Designing a minibinder against a gene transfer agent family protein

How can a helical binder cover a surface where greasy and polar groups lie side by side? Burying nonpolar side chains is favorable, but burying an amide or a charge costs hydration that a new partner must repay. This site on a gene transfer agent family protein from Paracoccaceae poses that problem, with aromatic rings and prolines interspersed among glutamines and basic residues. All structures and binding effects described here come from computational prediction, and none from experiment.

Target sequence: MAGAVDLVWPGGENAFRLGIGELQALQTATGMGPEHLLGLLQLGSWKVEQLEAILRNGLIGGGMEKAEATRLIRQTFSRGFGVALFKPACIQIMQAALYGPEDDPVGELSAVPETVPPDLNTDDGASAASTDLAP

Starting binder sequence: MFKKKKSKKEEKKLERKARIELLIKLFEKTLESYYKNFEKIMKKHPDKKEKLLKIFKKQIREMREDFLKAIEKEIKKLEQ

Computed backbone of the complex, before any changes:
């Protein structure tokens, strides 16, 4: 399926995709646009409900029935994994939706070359080049 | 005589070992996914390669830290 990404995550191995309808549902559920949400994931300022919403809508957009996706999410989150372990899949799902292979509308708009990601994303960036912690 | 059931203590140790193995496998598969997805993104945005590489390095480092912490926590429980 175009725009889907297959990922291994604590719930197993599944296809995930956020098409336009799923992105709209996600914006409604979280109150924020997709680039903002991805920025929070990358800064570590996410909420559990956001991770769950990304995974659930991604499974539905990837073809899973809604009831099955809800069940899988509940079962997986109840296994006691550290919640941060769900973040990598969410980042990849969001990146695929925004910058993925379809020539999709959103990510291709040279908009990328002009504005950097949210300033919060680079608040500590000045120290990233000064590393003497190399092994 | 017939076989005796494993104790509940032994069953918990086996579950914890299986969880550690699962975490290691998840870490390996996640790293593979990051490389594949990063490569697709860089190919689509070649003019942003340097900025994307910086973002990717940070994502890898944070993911490794999260998985290592989770694995170390489970190993500590196994040693108790």
């Amino acid at each position: 399926m175009a725009g889907a990404v297959d990922l291994v995550w604590p719930g197993g191995e599944n296809a995930f995709r956020l098409g336009i309808g799923e992105l709209q549902a996600l914006q409604t559920a979280t109150g924020m646009g997709p680039e903002h949400l991805l920025g929070l994931l990358q800064l570590g300022s996410w909420k559990v409900e956001q991770l769950e919403a990304i995974l659930r809508n991604g499974l539905i957009g990837g073809g899973m029935e809604k009831a099955e996706a809800t069940r899988l999410i509940r079962q997986t989150f109840s296994r006691g994994f550290g919640v941060a372990l769900f973040k990598p899949a969410c980042i990849q799902i969001m990146q695929a939706a925004l910058y993925g292979p379809e020539d999709d509308p959103v990510g291709e708009l040279s908009a990328v070359p002009e504005t950097v990601p949210p300033d919060l994303n680079t608040d500590d960036g000045a120290s990233a080049a000064s590393t003497d912690l190399a092994p | 005589m017939f076989k005796k059931k494993k104790s509940k203590k032994e069953e918990k140790k086996l579950e914890r070992k299986a969880r550690i193995e699962l975490l290691i496998k998840l870490f390996e598969k996640t790293l593979e996914s990051y490389y594949k997805n990063f490569e697709k993104i860089m190919k689509k945005h070649p003019d942003k390669k340097e900025k994307l590489l910086k973002i990717f390095k940070k994502q890898i480092r944070e993911m490794r830290e999260d998985f290592l912490k989770a694995i170390e926590k489970e190993i500590k429980k196994l040693e108790q």

The binder has 80 residues and meets the target with two helices. Each design is compared with the parent, the best design so far. Substitutions are always in the binder.

Design 1. The substitutions are L26->A, K44->L and H45->S. In helix 1, L26 rests on target V8, W9 and P10, and K44 hydrogen-bonds to the backbone of target G100 and E102; loop residue H45 grazes target Y99. In silico, this design is on a par with the parent, which stays. A26 keeps target V8 and W9, while L44 and S45 make no lasting contact. The binder sits differently, which may offset the losses.

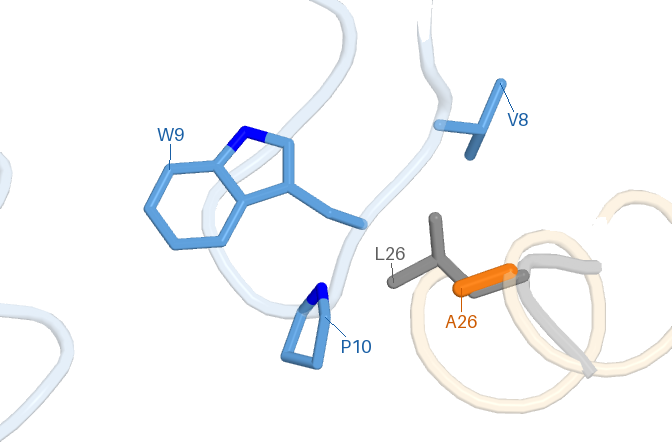
L26->A near target V8, W9 and P10, with the old binder overlaid on the new pose; old side chains are gray, new ones orange and target residues blue. Throughout, dashed lines are the polar contacts of just the one model drawn; the text goes by what most predictions agree on, which may be fewer bonds.

Design 2. D47->F, K51->L and Q59->R are made together. Loop residue D47 has no regular partner. In helix 2, K51 brushes target V116 and Q59 hydrogen-bonds to target Q42 and Q95. The design underperforms badly in silico, and no reliable binding mode emerges. A long, charged arginine may fit poorly between the target's amides, though the two new hydrophobes could also be responsible.

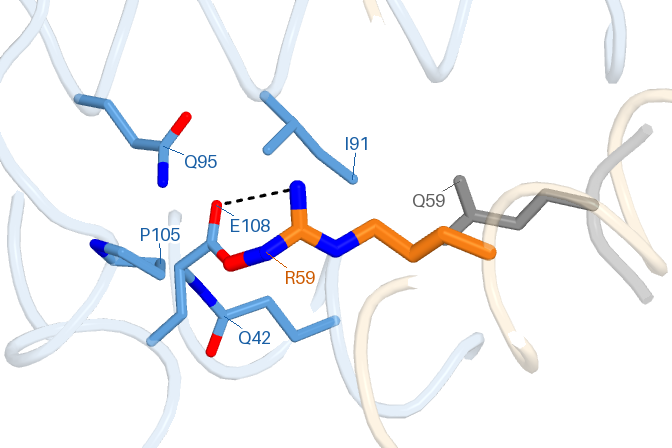
Q59->R with target Q42, I91 and Q95.

Design 3. This design combines I41->M, E62->I and F67->Y. I41 lies against target Q95 and Y99, E62 skims target Q42 and K87, and F67 covers target L85. In silico it underperforms by a wide margin, with its placement uncertain. Adding a hydroxyl beside a leucine, or removing an acid near a lysine, could be costly, but the effects cannot be separated.

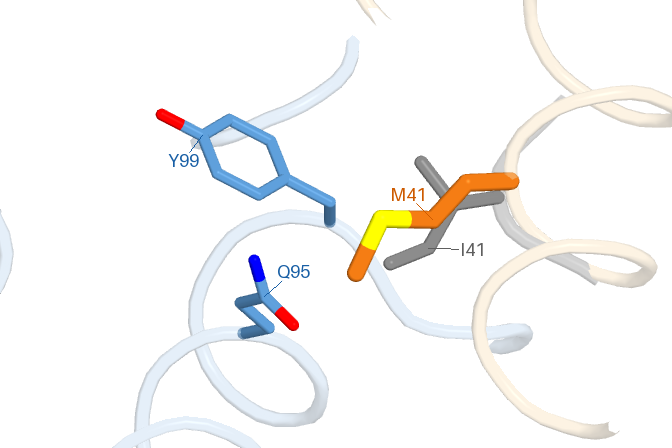
I41->M, superposed on the parent's pose, with target Q95 and Y99.

Design 4. L26->I alone changes the residue lying over target V8, W9 and P10. It outperforms the parent in silico and is carried forward. I26 touches the same three residues in a shifted pose. Since the two side chains are isomers, the likely benefit is shape: branching nearer the backbone may suit this patch.

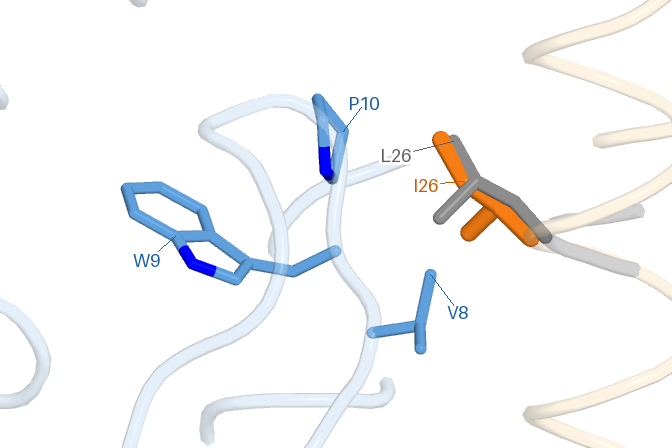
L26->I with target V8, W9 and P10, the old binder overlaid on the new pose.

Design 5. Helix 2 receives L53->M, I55->Q and Q59->N. L53 has no persistent target contact, I55 just reaches target Q42, and Q59 comes from the site between target Q42 and Q95. The trio outperforms in silico and becomes the parent. As the pose adjusts, Q55 packs against target Q42, N59 against target I91, and H45 against target Y99; M53 stays off the interface. A shorter amide at 59 and a polar neighbor at 55 may seat the helix better, though neither is tested alone.

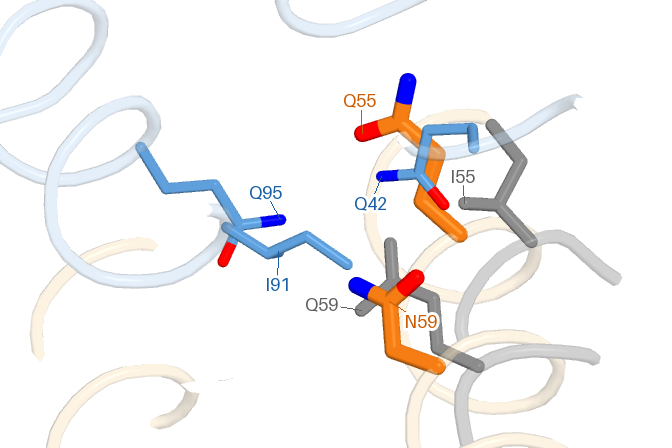
Q59->N and I55->Q with target Q42, I91 and Q95.

Design 6. Next come R19->K, I26->W and D66->S. R19 hydrogen-bonds to the backbone of target R79 and G80 and leans on target F81. I26 sits on target W9 and P10, and D66 lightly touches target A84, L85 and K87. The result heavily underperforms in silico, and the model cannot place it with confidence. Tryptophan may be too large for position 26, although the other substitutions remain suspects.

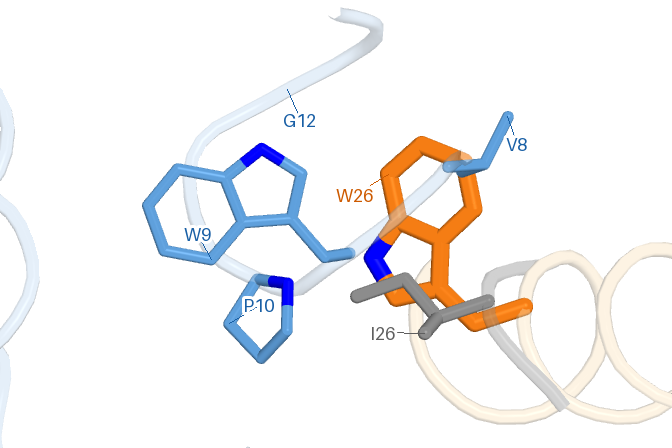
I26->W, superposed on the parent's pose, with target V8, W9, P10 and G12.

Design 7. The substitutions are T30->S, Y34->T, K51->F and K58->N. T30 and Y34 rest on target P88, and Y34 also packs against target Q92, with a backbone hydrogen bond to it. K51 grazes target Y99, and K58 hydrogen-bonds to the backbone of target Q42. This design underperforms in silico. The pose moves and D66 settles on target A84, but S30, T34 and N58 make only glancing contacts, and F51 has no steady partner. Shortening three interface residues together probably gives up too much contact.

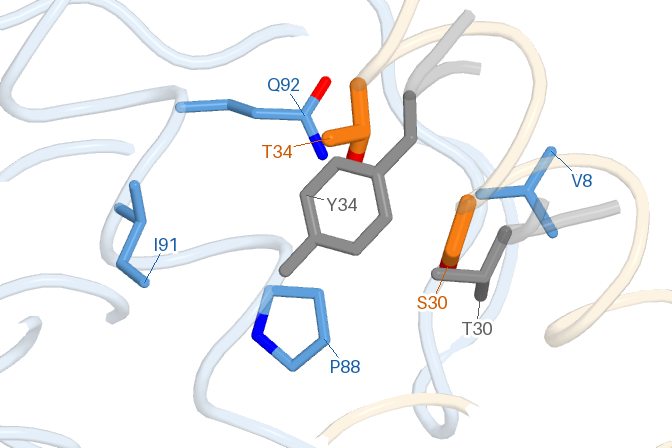
T30->S and Y34->T with target V8, P88, I91 and Q92.

Design 8. L23->M, K29->V, K51->E and E62->D are combined. L23 contacts target F81, K29 contacts target V8, K51 brushes target Y99, and E62 forms a salt bridge with target K87. In silico, the design underperforms severely. M23 adds target L85 and V29 keeps target V8, but E51 is unpartnered and D62 loses the salt bridge, plausibly because aspartate is too short. Y34 and F67 also lose their packing on target P88 and L85, which may contribute.

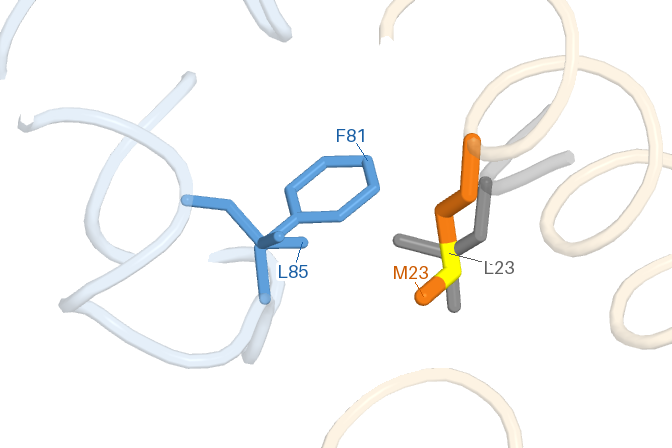
L23->M with target F81 and L85.

Design 9. This design carries R19->M, I26->T, K58->N and N59->Q. R19 and K58 hydrogen-bond to the target backbone, at R79 and G80 and at Q42 respectively. I26 covers target W9 and P10, and N59 meets target I91. It underperforms the parent in silico. M19 retains only target F81, T26 lies on target V8 and W9, N58 loses contact, and Q59 keeps target I91. The lost bond at 58 or a polar hydroxyl on the nonpolar patch at 26 could be among the causes.

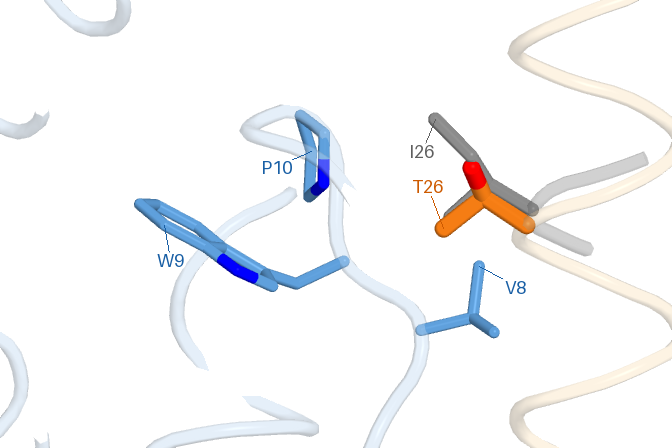
I26->T with target V8, W9 and P10.

Design 10. Here the substitutions are Y34->T, Y35->K, N37->L and F56->Y. Y34 lies on target P88 and Q92, N37 hydrogen-bonds to target Q92, and neither Y35 nor F56 regularly touches the target. In silico the combination outperforms the parent and replaces it. T34 keeps the backbone hydrogen bond to target Q92 and adds a side-chain bond, L37 packs on that glutamine, and K40 gains target P101. K35 and Y56 remain off the interface. Y34->T also appears in design 7, so its value may depend on its neighbors.

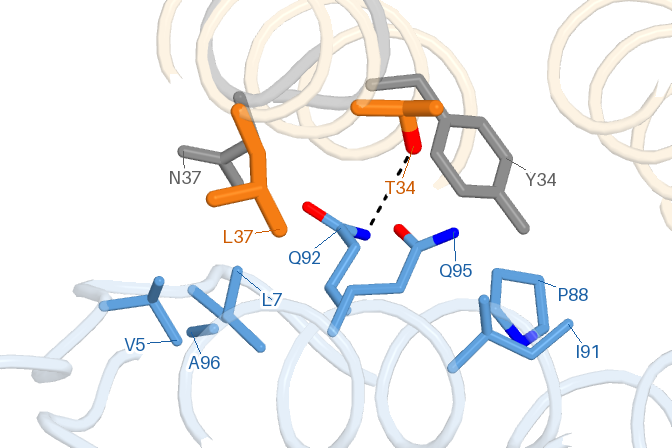
Y34->T and N37->L with target L7, P88, I91, Q92 and Q95.

Design 11. K44->Y replaces a helix 1 lysine that now lies against target P101. This single substitution underperforms drastically in silico, leaving no dependable pose. Leucine at this position is tolerated in design 1, albeit in another background, so the rigid ring seems a likelier problem than the missing charge.

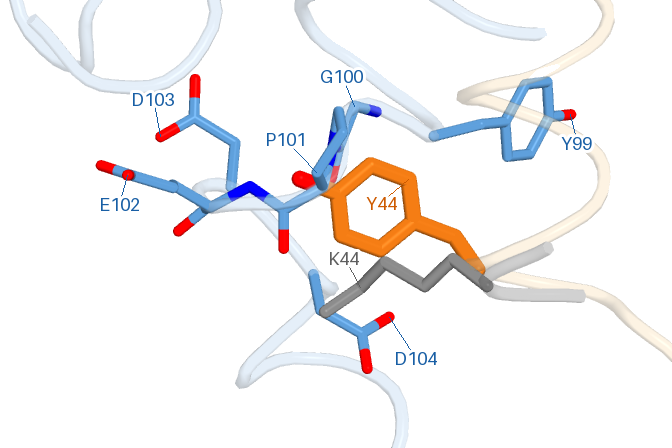
K44->Y, superposed on the parent's pose, with the target segment from Y99 to D104.

Design 12. R19->Q, L23->T, D66->E and F67->L all lie around one patch. R19 bonds to the backbone of target R79 and G80 and, like L23, touches target F81. D66 skims target A84 and L85, and F67 rests on target L85. The design underperforms by far in silico, and its position on the target is unresolved. Smaller side chains at 23 and 67 may leave this hydrophobic patch poorly covered.

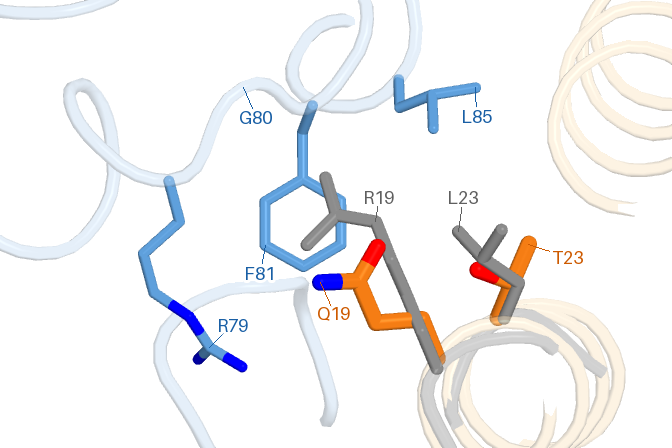
R19->Q and L23->T, superposed on the parent's pose, with target R79, G80, F81 and L85.

Design 13. The set is R19->I, K44->F, N59->R and A70->L. R19 engages target R79, G80 and F81, K44 touches target P101, N59 hydrogen-bonds to target Q42, and A70 sits against target L85. In silico it greatly underperforms, without a trustworthy pose. The ring at 44 echoes design 11 and the arginine at 59 echoes design 2, so either might be enough.

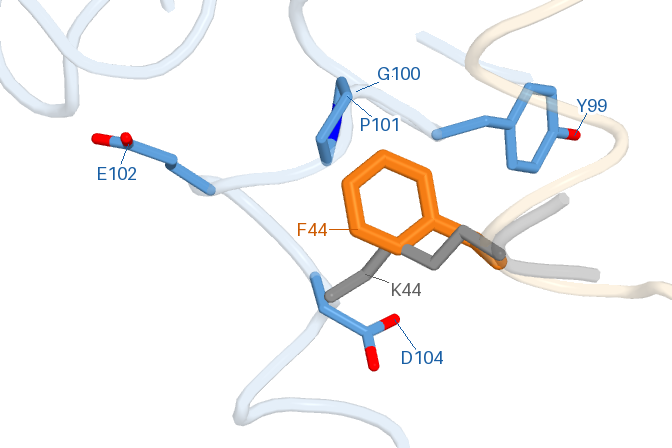
K44->F, superposed on the parent's pose, with target Y99, G100, P101, E102 and D104.

Design 14. E39->K reverses the charge of a helix 1 residue with no steady target partner. The design ties with the parent in silico and is not kept. K39 likewise makes no contact, which probably explains the indifference. Elsewhere, Q55 gains packing on target Q42 and R19 loses its bond to target G80.

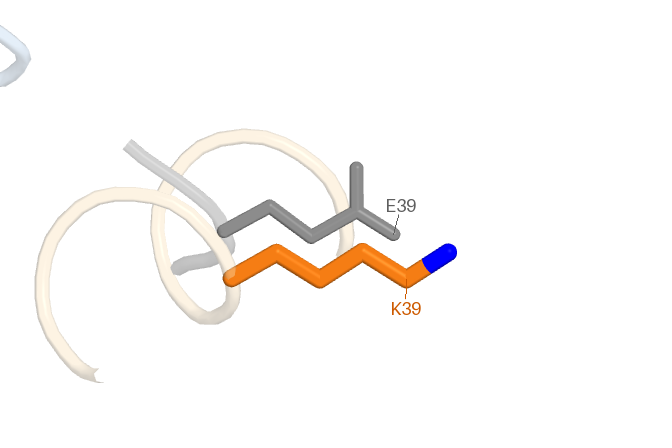
E39->K, with no target residue close enough to be drawn.

Design 15. R19->M is now made alone. R19 bonds to the backbone of target R79 and G80 and lies on target F81, but also sits near the positive charge of target R79. In silico the design roughly matches the parent, which remains. M19 keeps target F81, L22 joins it there, and K40 leaves target P101. Relief from charge repulsion may balance the lost hydrogen bonds.

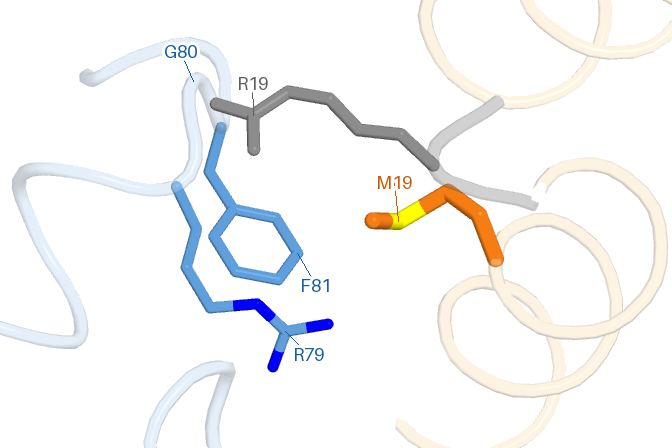
R19->M with target R79, G80 and F81.

Design 16. The substitutions are I26->W, I41->F, K44->Y and D66->I. I26 contacts target W9 and P10, I41 contacts target Q95 and Y99, K44 contacts target P101, and D66 grazes target A84 and L85. The design underperforms sharply in silico. Yet W26 adds target F81, F41 adds target A96 and G100, and I66 packs on target A84, L85, K87 and P88. Y44 only brushes the target, the pose shifts, and T30 loses target P88. The extra bulk may displace the binder, so more contact need not mean stronger predicted binding.

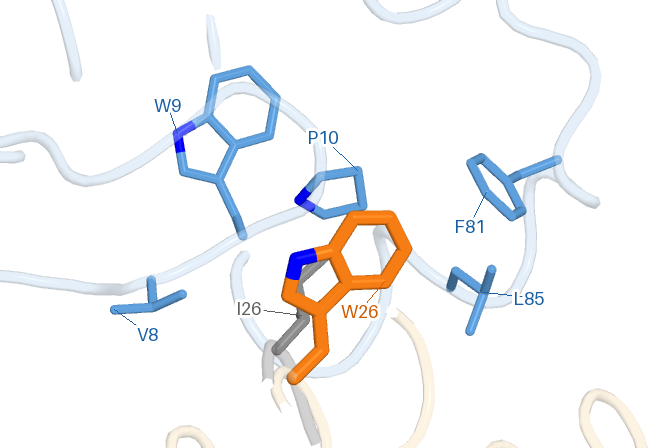
I26->W with target V8, W9, P10, F81 and L85.

Design 17. A70->I enlarges the helix 2 residue facing target L85. In silico, it underperforms the parent. I70 reaches target G82 as well, and the shifted pose brings new contacts, including a salt bridge from D66 to target K87. However, T34 loses a hydrogen bond to target Q92. The larger side chain may lever the binder away from its preferred seat.

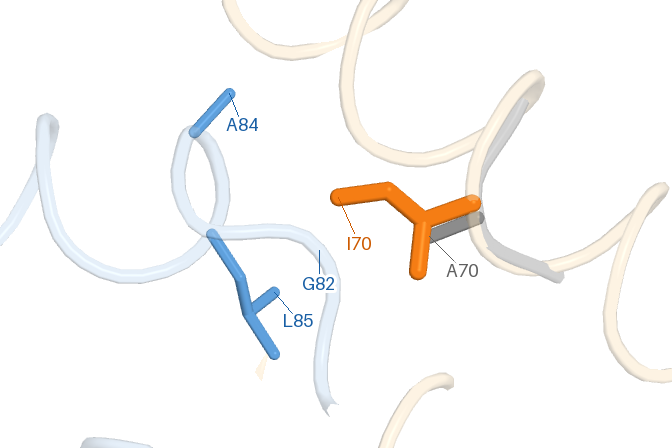
A70->I with target G82, A84 and L85, the old binder overlaid on the new pose.

Design 18. R19->L, L23->K, S33->R and K48->A are introduced together. R19 engages target R79, G80 and F81, L23 lies on target F81, S33 hydrogen-bonds to target Q92, and loop residue K48 skims target Y99. The design underperforms steeply in silico, with no convincing placement. A charge against the target's phenylalanine, or crowding around its glutamine, could be the cause.

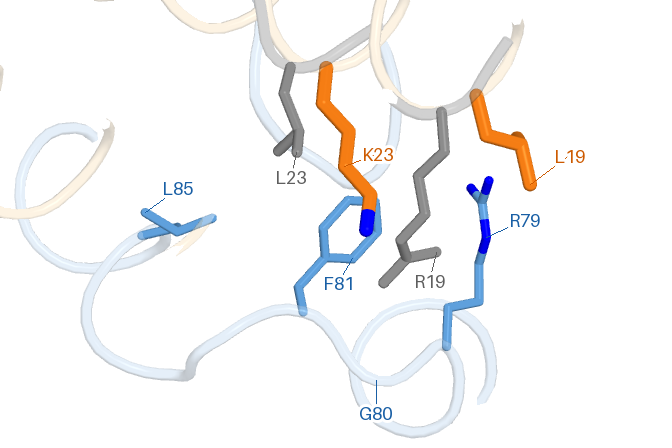
R19->L and L23->K, superposed on the parent's pose, with target R79, G80, F81 and L85.

Design 19. L37->V shortens the side chain packed against target Q92. It underperforms by a large margin in silico. V37 hardly reaches that glutamine, the pose shifts, and K40 loses target P101. Leucine's reach probably matters, and valine's weaker preference for helices may add to the cost.

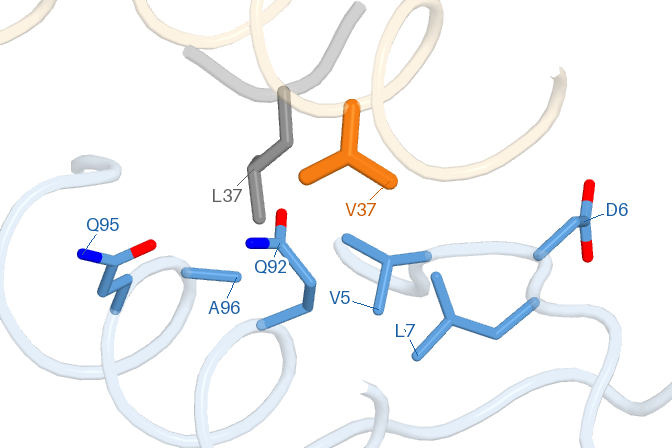
L37->V with target V5, D6, L7, Q92, Q95 and A96.

The best design overall is design 10, which far outperforms the starting binder in silico and has a confidently predicted interface. It carries L26->I, Y34->T, Y35->K, N37->L, L53->M, I55->Q, F56->Y and Q59->N.

Final binder sequence: MFKKKKSKKEEKKLERKARIELLIKIFEKTLESTKKLFEKIMKKHPDKKEKLMKQYKKNIREMREDFLKAIEKEIKKLEQ

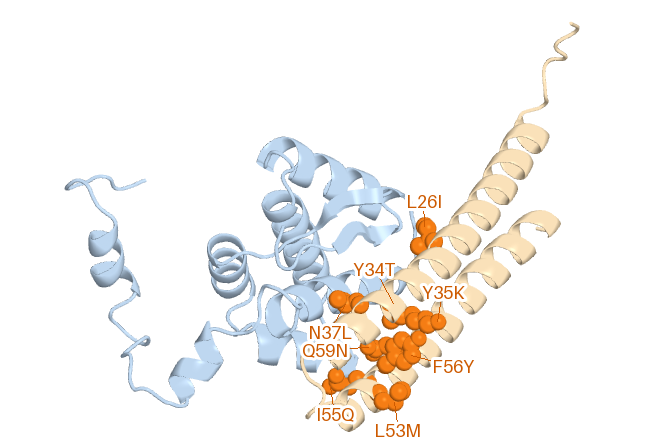
The final complex, with the target pale blue, the binder pale orange and the side chains that differ from the start as orange spheres.

What does this target want? The predictions favor moderately sized nonpolar side chains on its hydrophobic patches: binder I26 on target W9 and P10, L23 on target F81, F67 and a small A70 on target L85, T30 and M63 on target P88, and I41 on target Q95 and Y99. Around target Q92, they favor small hydroxyl residues at binder positions 33 and 34, with leucine alongside at 37. On helix 2, the preferred design has N59 and K58 hydrogen-bonding to target Q42 and E62 reaching target K87. Binder position 19 accepts arginine or methionine, and position 39 either charge.

Single substitutions argue most clearly against tyrosine at binder position 44, valine at 37 and isoleucine at 70. Tryptophan at 26, arginine at 59, polar residues at 23 and shortened side chains at 58 or 62 also look unfavorable, though they are seen only in combination. Overall, the predictions favor side chains whose length and shape fit the site over added bulk.